# Mutating a minibinder against a YceI-like protein

The target is a lipid/polyisoprenoid-binding YceI-like domain-containing protein from Bacteroidota.

Target sequence: MKKSVLFISLVVLSFAGMAQKYMTQSGTIKFFSETPVENIEAVNNQVSTVLNAENGELVFSLLIKAFVFEKALMQEHFNEKYMESDQFPKSTFKGKLLDFSLDQLSSEFTDFKVKGELTIHGVTKEIEIVAQLKLEGDQIVAKSNFTVEVADYEIKIPSAVRENIAKTIEITVNADYEPYGK

Starting binder: DKEKLEKEFEELKKIKRGFVELHLELEMDFDDSDDDKSLDKLIDKFEIILEDIRDEIKEFEKNKDEKILEKIEKLFEKIIKVLAEIFEIIEKR

Backbone model:
Amino acid sequence: MKKSVLFISLVVLSFAGMAQKYMTQSGTIKFFSETPVENIEAVNNQVSTVLNAENGELVFSLLIKAFVFEKALMQEHFNEKYMESDQFPKSTFKGKLLDFSLDQLSSEFTDFKVKGELTIHGVTKEIEIVAQLKLEGDQIVAKSNFTVEVADYEIKIPSAVRENIAKTIEITVNADYEPYGK
Amino acid sequence: DKEKLEKEFEELKKIKRGFVELHLELEMDFDDSDDDKSLDKLIDKFEIILEDIRDEIKEFEKNKDEKILEKIEKLFEKIIKVLAEIFEIIEKR
Repeated sequence: MKKSVLFISLVVLSFAGMAQKYMTQSGTIKFFSETPVENIEAVNNQVSTVLNAENGELVFSLLIKAFVFEKALMQEHFNEKYMESDQFPKSTFKGKLLDFSLDQLSSEFTDFKVKGELTIHGVTKEIEIVAQLKLEGDQIVAKSNFTVEVADYEIKIPSAVRENIAKTIEITVNADYEPYGK
Repeated sequence: DKEKLEKEFEELKKIKRGFVELHLELEMDFDDSDDDKSLDKLIDKFEIILEDIRDEIKEFEKNKDEKILEKIEKLFEKIIKVLAEIFEIIEKR
């Protein structure tokens, strides 16, 4: 048996969390760009997020290289040319659900304002959007749809393709949170 | 030795889950101390290398090239060094 496997197994640490935190590591973020030539769509199914249900604090973290495109060449360009994912490997969001308490959730979606700092391509901007949350068994189900402007994050689009890439990108977020820290 | 690589990759995925939990806690609850910033960057590096390993294993499935296997083994060596650095910081806390 390789010592690397034994060493890796010993590294597993669990922090005792608060009973009122909710987490997933398989959240989904899709972006969509409508262009005259073709629609551009990519999906990241490895999104990590935690919600503190005591105060509404919310963190998202994801690798840019985990976005999957239908066309491999577009995925390569996205990472190498547009996002520069070797230099800026992650996107993050740190913020809060405003006026949130767990008591407000039911089996039906409830709207909450979300305010915080979104970091894309090494550029951090404050945003305020709406998310919908509900309870489904022990899980919190969350979704949101909002837009970002490419220029706000200093993403350079080559002049040869500039007319084919929308200035505004639609972002769709889905997360099924499970209780964390039991 | 494809079977061995897949077994090692699955073990790393289990460790990834623990580090991602730690990472999210650091982003939410901790101050920006030098140790917290170093740990955060090392966990990012661990996640990146793990994704690279996954991609190279997929490429080896398509393309049974021994150069890909050598690249995968170098990535495993690299991620083990990152694990050692993470442990060093955790032990000091």

All structures here are computer models, and their effects on binding are predicted, not measured.

## E51H

What does histidine do in place of E51 in the binder's second helix?

This design is expected to be a stronger binder and becomes the best so far. The starting design has no reliable placement, whereas H51 rests against target L63, K65 and A66 and hydrogen-bonds to the K65 backbone. A ring that can both pack and bond probably suits this patch.

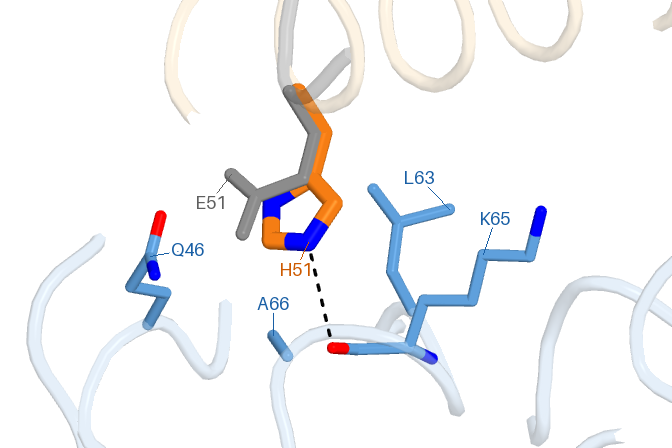
E51H beside target Q46, L63, K65 and A66, with the old side chain gray, the new one orange and target residues blue. In every panel, a dashed line is a polar contact in that particular model; the text counts only contacts that most of the models share.

## D32P

How does proline at binder loop position 32 fare?

A much stronger binder is predicted, so D32P joins E51H. Neither residue keeps a contact with the target. Elsewhere, binder H23 gains packing and a hydrogen bond with target S61, while binder L24 leaves target V59. Proline may help indirectly by stiffening the loop.

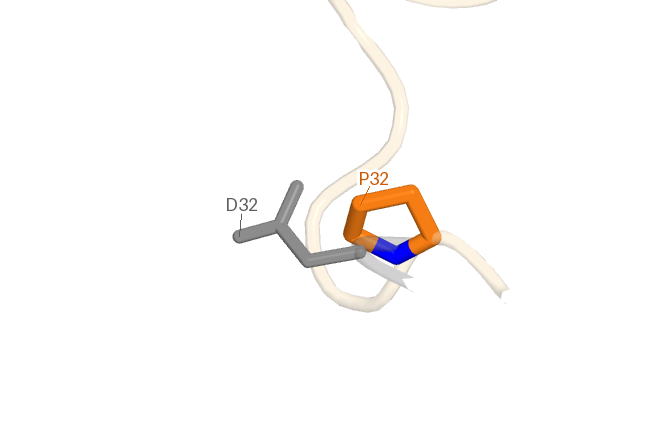
D32P, with no target residue near enough to draw.

## L22Q

What follows from making L22, in the binder's first helix, polar?

Expected binding is far weaker than in the best design so far. Neither side chain steadily touches the target, but neighboring H23 stops packing against target S61. Leucine may support the binder's own fold.

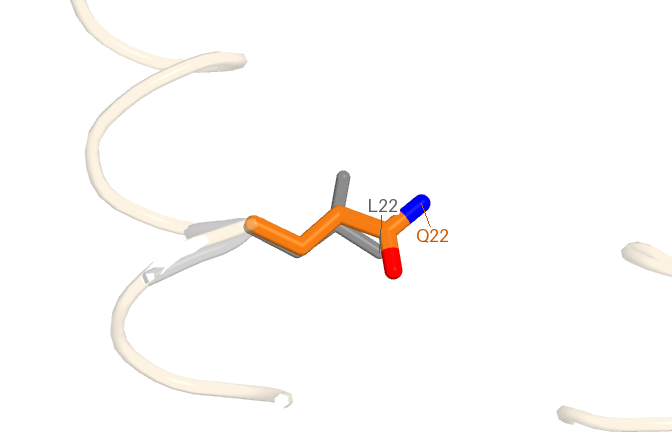
L22Q, with no target residue in drawing range.

## R54M

What if methionine replaces R54 in the second helix?

The design is expected to be a weaker binder. Both residues only graze target Q46, which explains little. Binder E25 gains packing with target K21 but loses its hydrogen bond to target Y180, and binder H23 no longer packs against target S61.

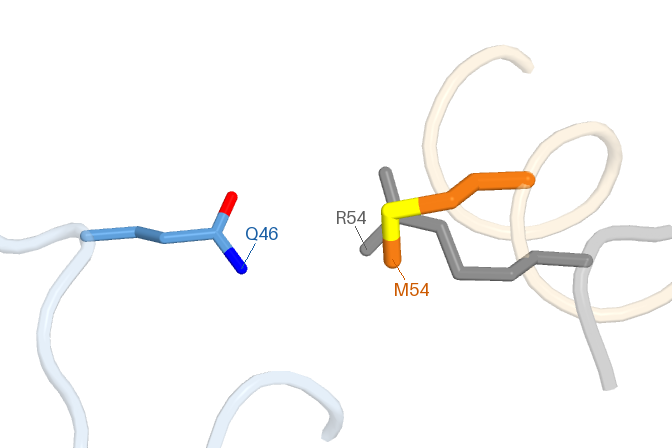
R54M near target Q46.

## E21L

How does leucine compare with E21 in the first helix?

It gives a much weaker predicted binder. E21 lies against target M23 and Y180, while leucine keeps only Y180. Binder V20 picks up M23 and binder E27 pairs with target K90, but binder R17 loses its backbone hydrogen bond to target Q25, and binder H23 leaves target S61. The helix seems to sit less well.

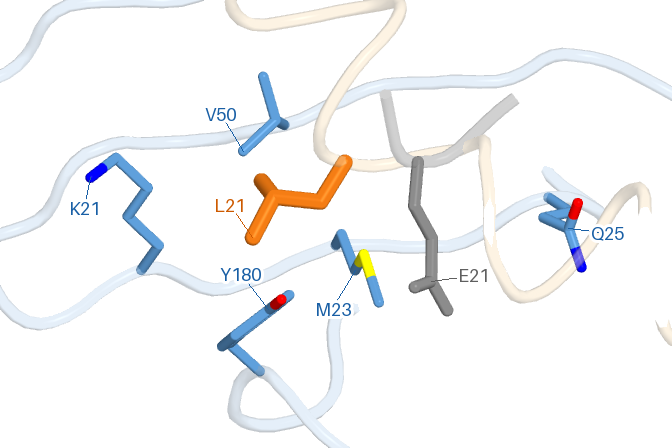
E21L among target K21, M23, Q25, V50 and Y180.

## L22Q, F30Y and L50Q

What happens when the first helix, loop and second helix each gain a polar group?

Binding is expected to be far weaker, and the binder has no dependable placement. None of the original residues holds a steady target contact. L22Q is costly alone and may be enough to explain this, leaving the other two mutations unjudged.

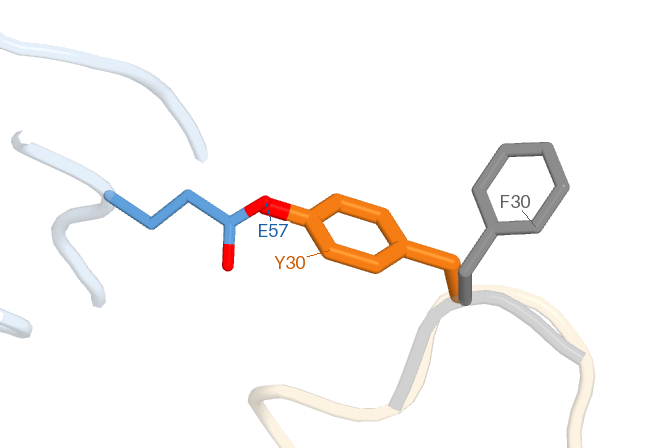
F30Y near target E57, with the variant overlaid on the earlier pose.

## E47V

What does valine do at position 47 in the second helix?

The prediction is a much weaker binder. E47 forms a salt bridge with target K90, and with valine the model finds no convincing pose. Losing that charge pair is a plausible cause, and valine is also a poor helix former.

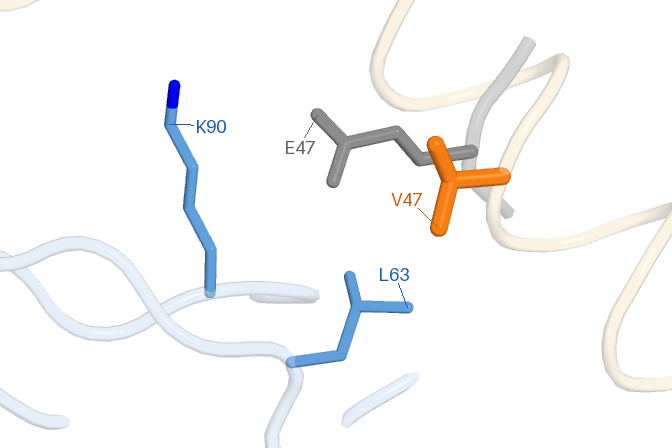
E47V beside target L63 and K90.

## L24Y, I48V and R54E

How do these mutations, spread over the first two helices, work together?

The design is expected to be a weaker binder. L24 nestles against target M23, S48, T49 and V50. Tyrosine instead meets target K21, V50, E57 and V59, hydrogen-bonding to N52 and E57. I48 packs against target P89, but the shorter valine only brushes it and L63. E54 gains a hydrogen bond to target Q46, while binder H23 loses its bond to target K90. The new bonds apparently do not offset the losses, though no single mutation can be blamed.

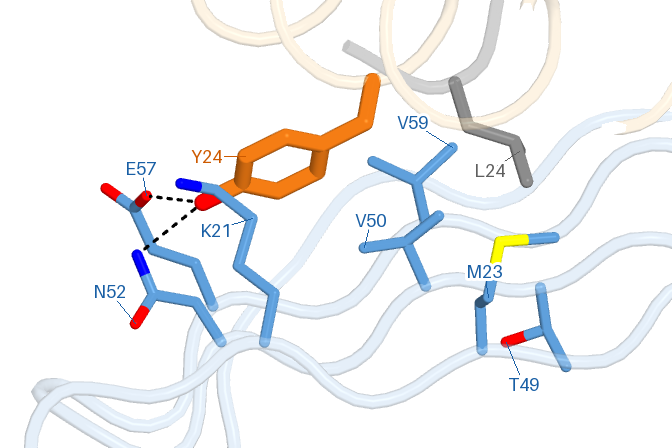
L24Y among target K21, M23, T49, V50, N52, E57 and V59.

## L24V

What about valine alone at binder position 24?

Predicted binding drops sharply. Leucine's fit against target M23, S48, T49 and V50 gives way to an uncertain pose. Valine is probably too short, and tyrosine's move to a neighboring patch also suggests that size matters here.

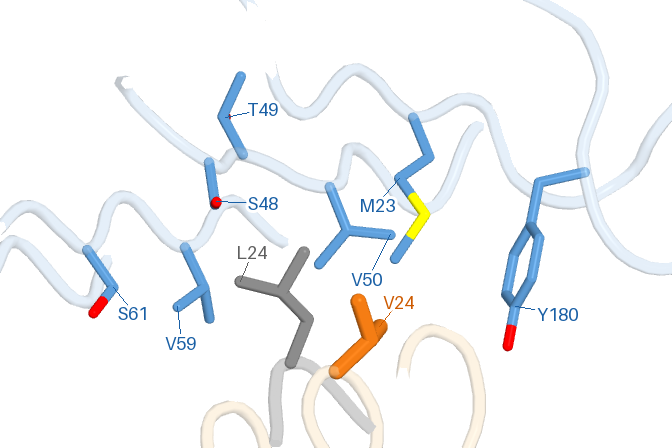
L24V overlaid on the earlier pose, with target M23, S48, T49, V50, V59, S61 and Y180.

## V20T

What comes of giving position 20 in the first helix a hydroxyl?

This is expected to be a much weaker binder. Threonine keeps valine's packing against target Q25 and adds a hydrogen bond to it. However, binder R17 loses its backbone bond to Q25, and binder H23 leaves target S61. The new bond may come at the cost of the helix's wider fit.

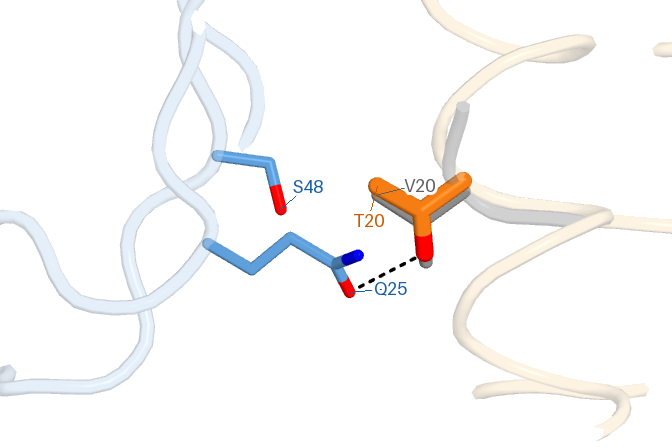
V20T beside target Q25 and S48.

## H23W

How does tryptophan fare at position 23 in the first helix?

A far weaker binder is expected. H23 packs against target S61 and hydrogen-bonds to S61 and K90, whereas the tryptophan design lacks a reliable pose. The double ring may be too bulky or unable to reproduce the bond to S61.

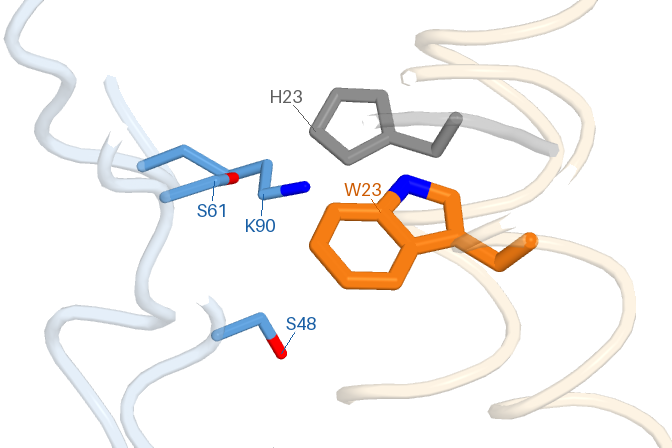
H23W overlaid on the earlier pose, near target S48, S61 and K90.

## E21M, E25M and I57M

What do methionines at these helical binder positions do?

They make the predicted binding much weaker, with no trustworthy placement. Beforehand, E21 packs against target M23 and Y180, E25 packs against and hydrogen-bonds to Y180, and I57 has no lasting target contact. The mutations cannot be separated, but together with E21L they suggest that this region prefers glutamate.

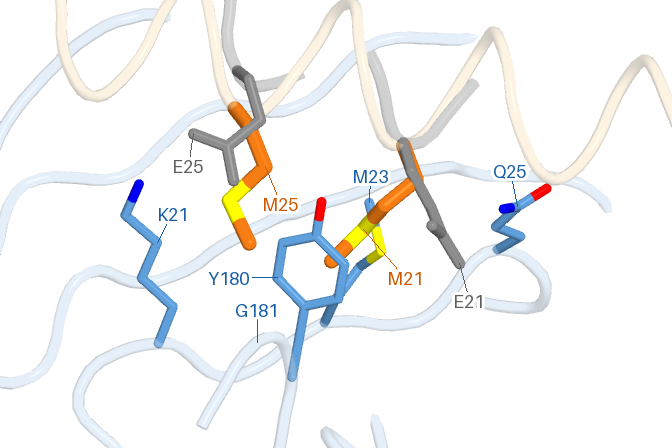
E25M and E21M overlaid on the earlier pose, with target K21, M23, Q25, Y180 and G181.

## E47M

How does a long, flexible methionine compare with binder E47?

The design is expected to be a far weaker binder. M47 trades the salt bridge with target K90 for packing against target L63. Binder E27 and D40 pair with K90 instead, but binder H23 leaves target S61. As with valine, a nonpolar side chain seems a poor substitute.

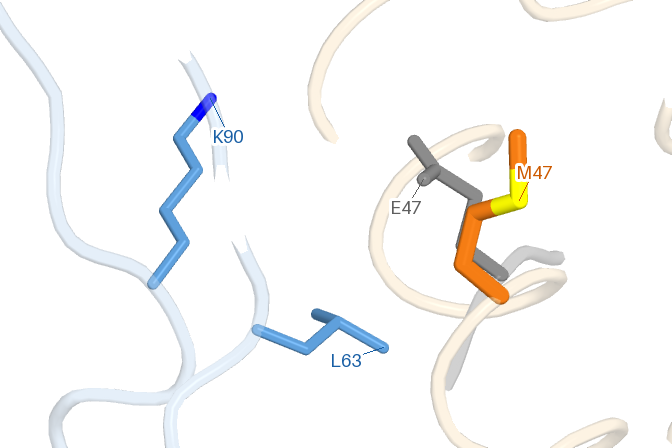
E47M next to target L63 and K90.

## M28D

What if aspartate replaces M28 late in the first helix?

Expected binding falls steeply, and the pose becomes uncertain. Methionine spans target V50, N52, E57 and V59. Aspartate probably cannot cover the valines and may be repelled by E57.

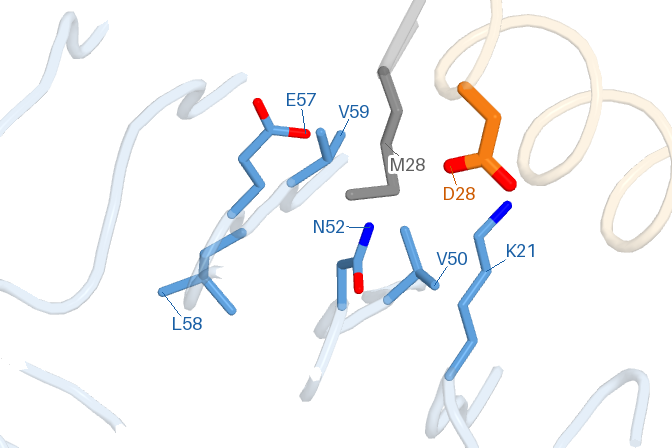
M28D overlaid on the earlier pose, among target K21, V50, N52, E57, L58 and V59.

## H23Y, E27L and L50Q

What results from these mutations in the first two helices?

This design is expected to be a much stronger binder, and all three are kept. Y23 retains histidine's packing and hydrogen bond with target S61, though not the bond to K90. L27, like glutamate, touches target V59 and bonds through its backbone to K94, and its nonpolar side chain may suit the valine better. Q50 hydrogen-bonds to target S48, where leucine had no steady contact.

The pose also shifts. Binder I15 reaches target S9, K16 bonds to target Q25, and R17 bonds to the target M23 backbone, while binder E47 gives up its salt bridge. No mutation can take sole credit, particularly as L50Q also appears in a much weaker predicted binder.

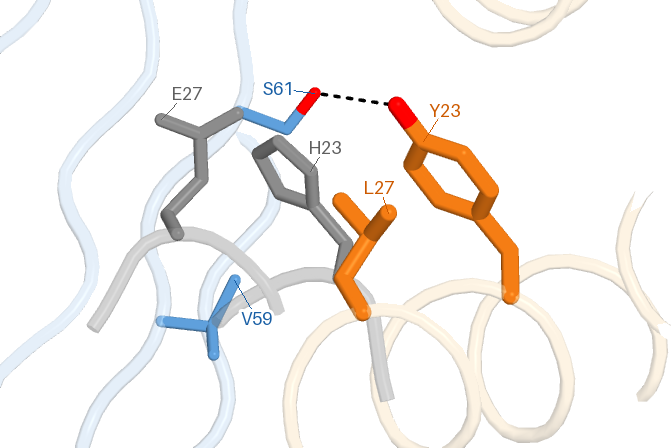
E27L and H23Y near target V59 and S61, with the old binder overlaid on the new pose.

## The best design overall

Carrying H23Y, E27L, D32P, L50Q and E51H, this design has a confidently modelled interface and is expected to bind far more strongly than the start.

Final binder: DKEKLEKEFEELKKIKRGFVELYLELLMDFDPSDDDKSLDKLIDKFEIIQHDIRDEIKEFEKNKDEKILEKIEKLFEKIIKVLAEIFEIIEKR

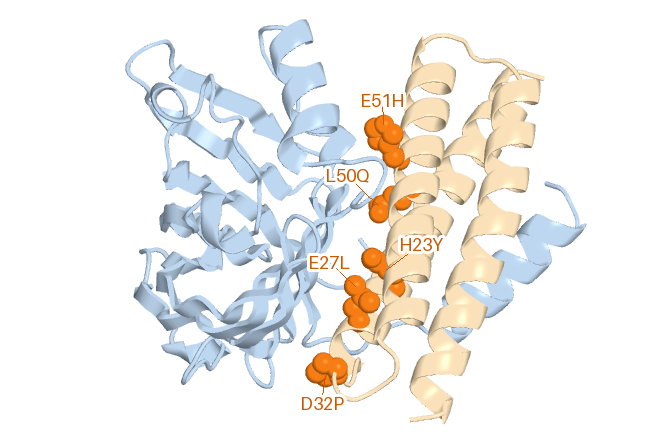
The final complex, with the target pale blue, the binder pale orange and mutated side chains as orange spheres.

## What this target wants

The predictions favor a first helix that covers the target's strands with nonpolar side chains: V20 on target M23 and Q25, L24 on M23 and V50, and L27 and M28 on V59. Polar groups flank them, with binder Y23 bonding to target S61 and binder E21 and E25 beside target Y180.

In the second helix, they favor hydrogen bonding: E47 to target S61 and the L62 backbone, Q50 to target S48, and H51 and R54 to target Q46. Binder D40 and D44 pair with target K90, and binder I48 rests on target P89. Away from the interface, they favor keeping L22 and P32.

They disfavor nonpolar replacements at binder positions 21, 47 and 54, threonine at 20, tryptophan at 23, valine at 24 and aspartate at 28.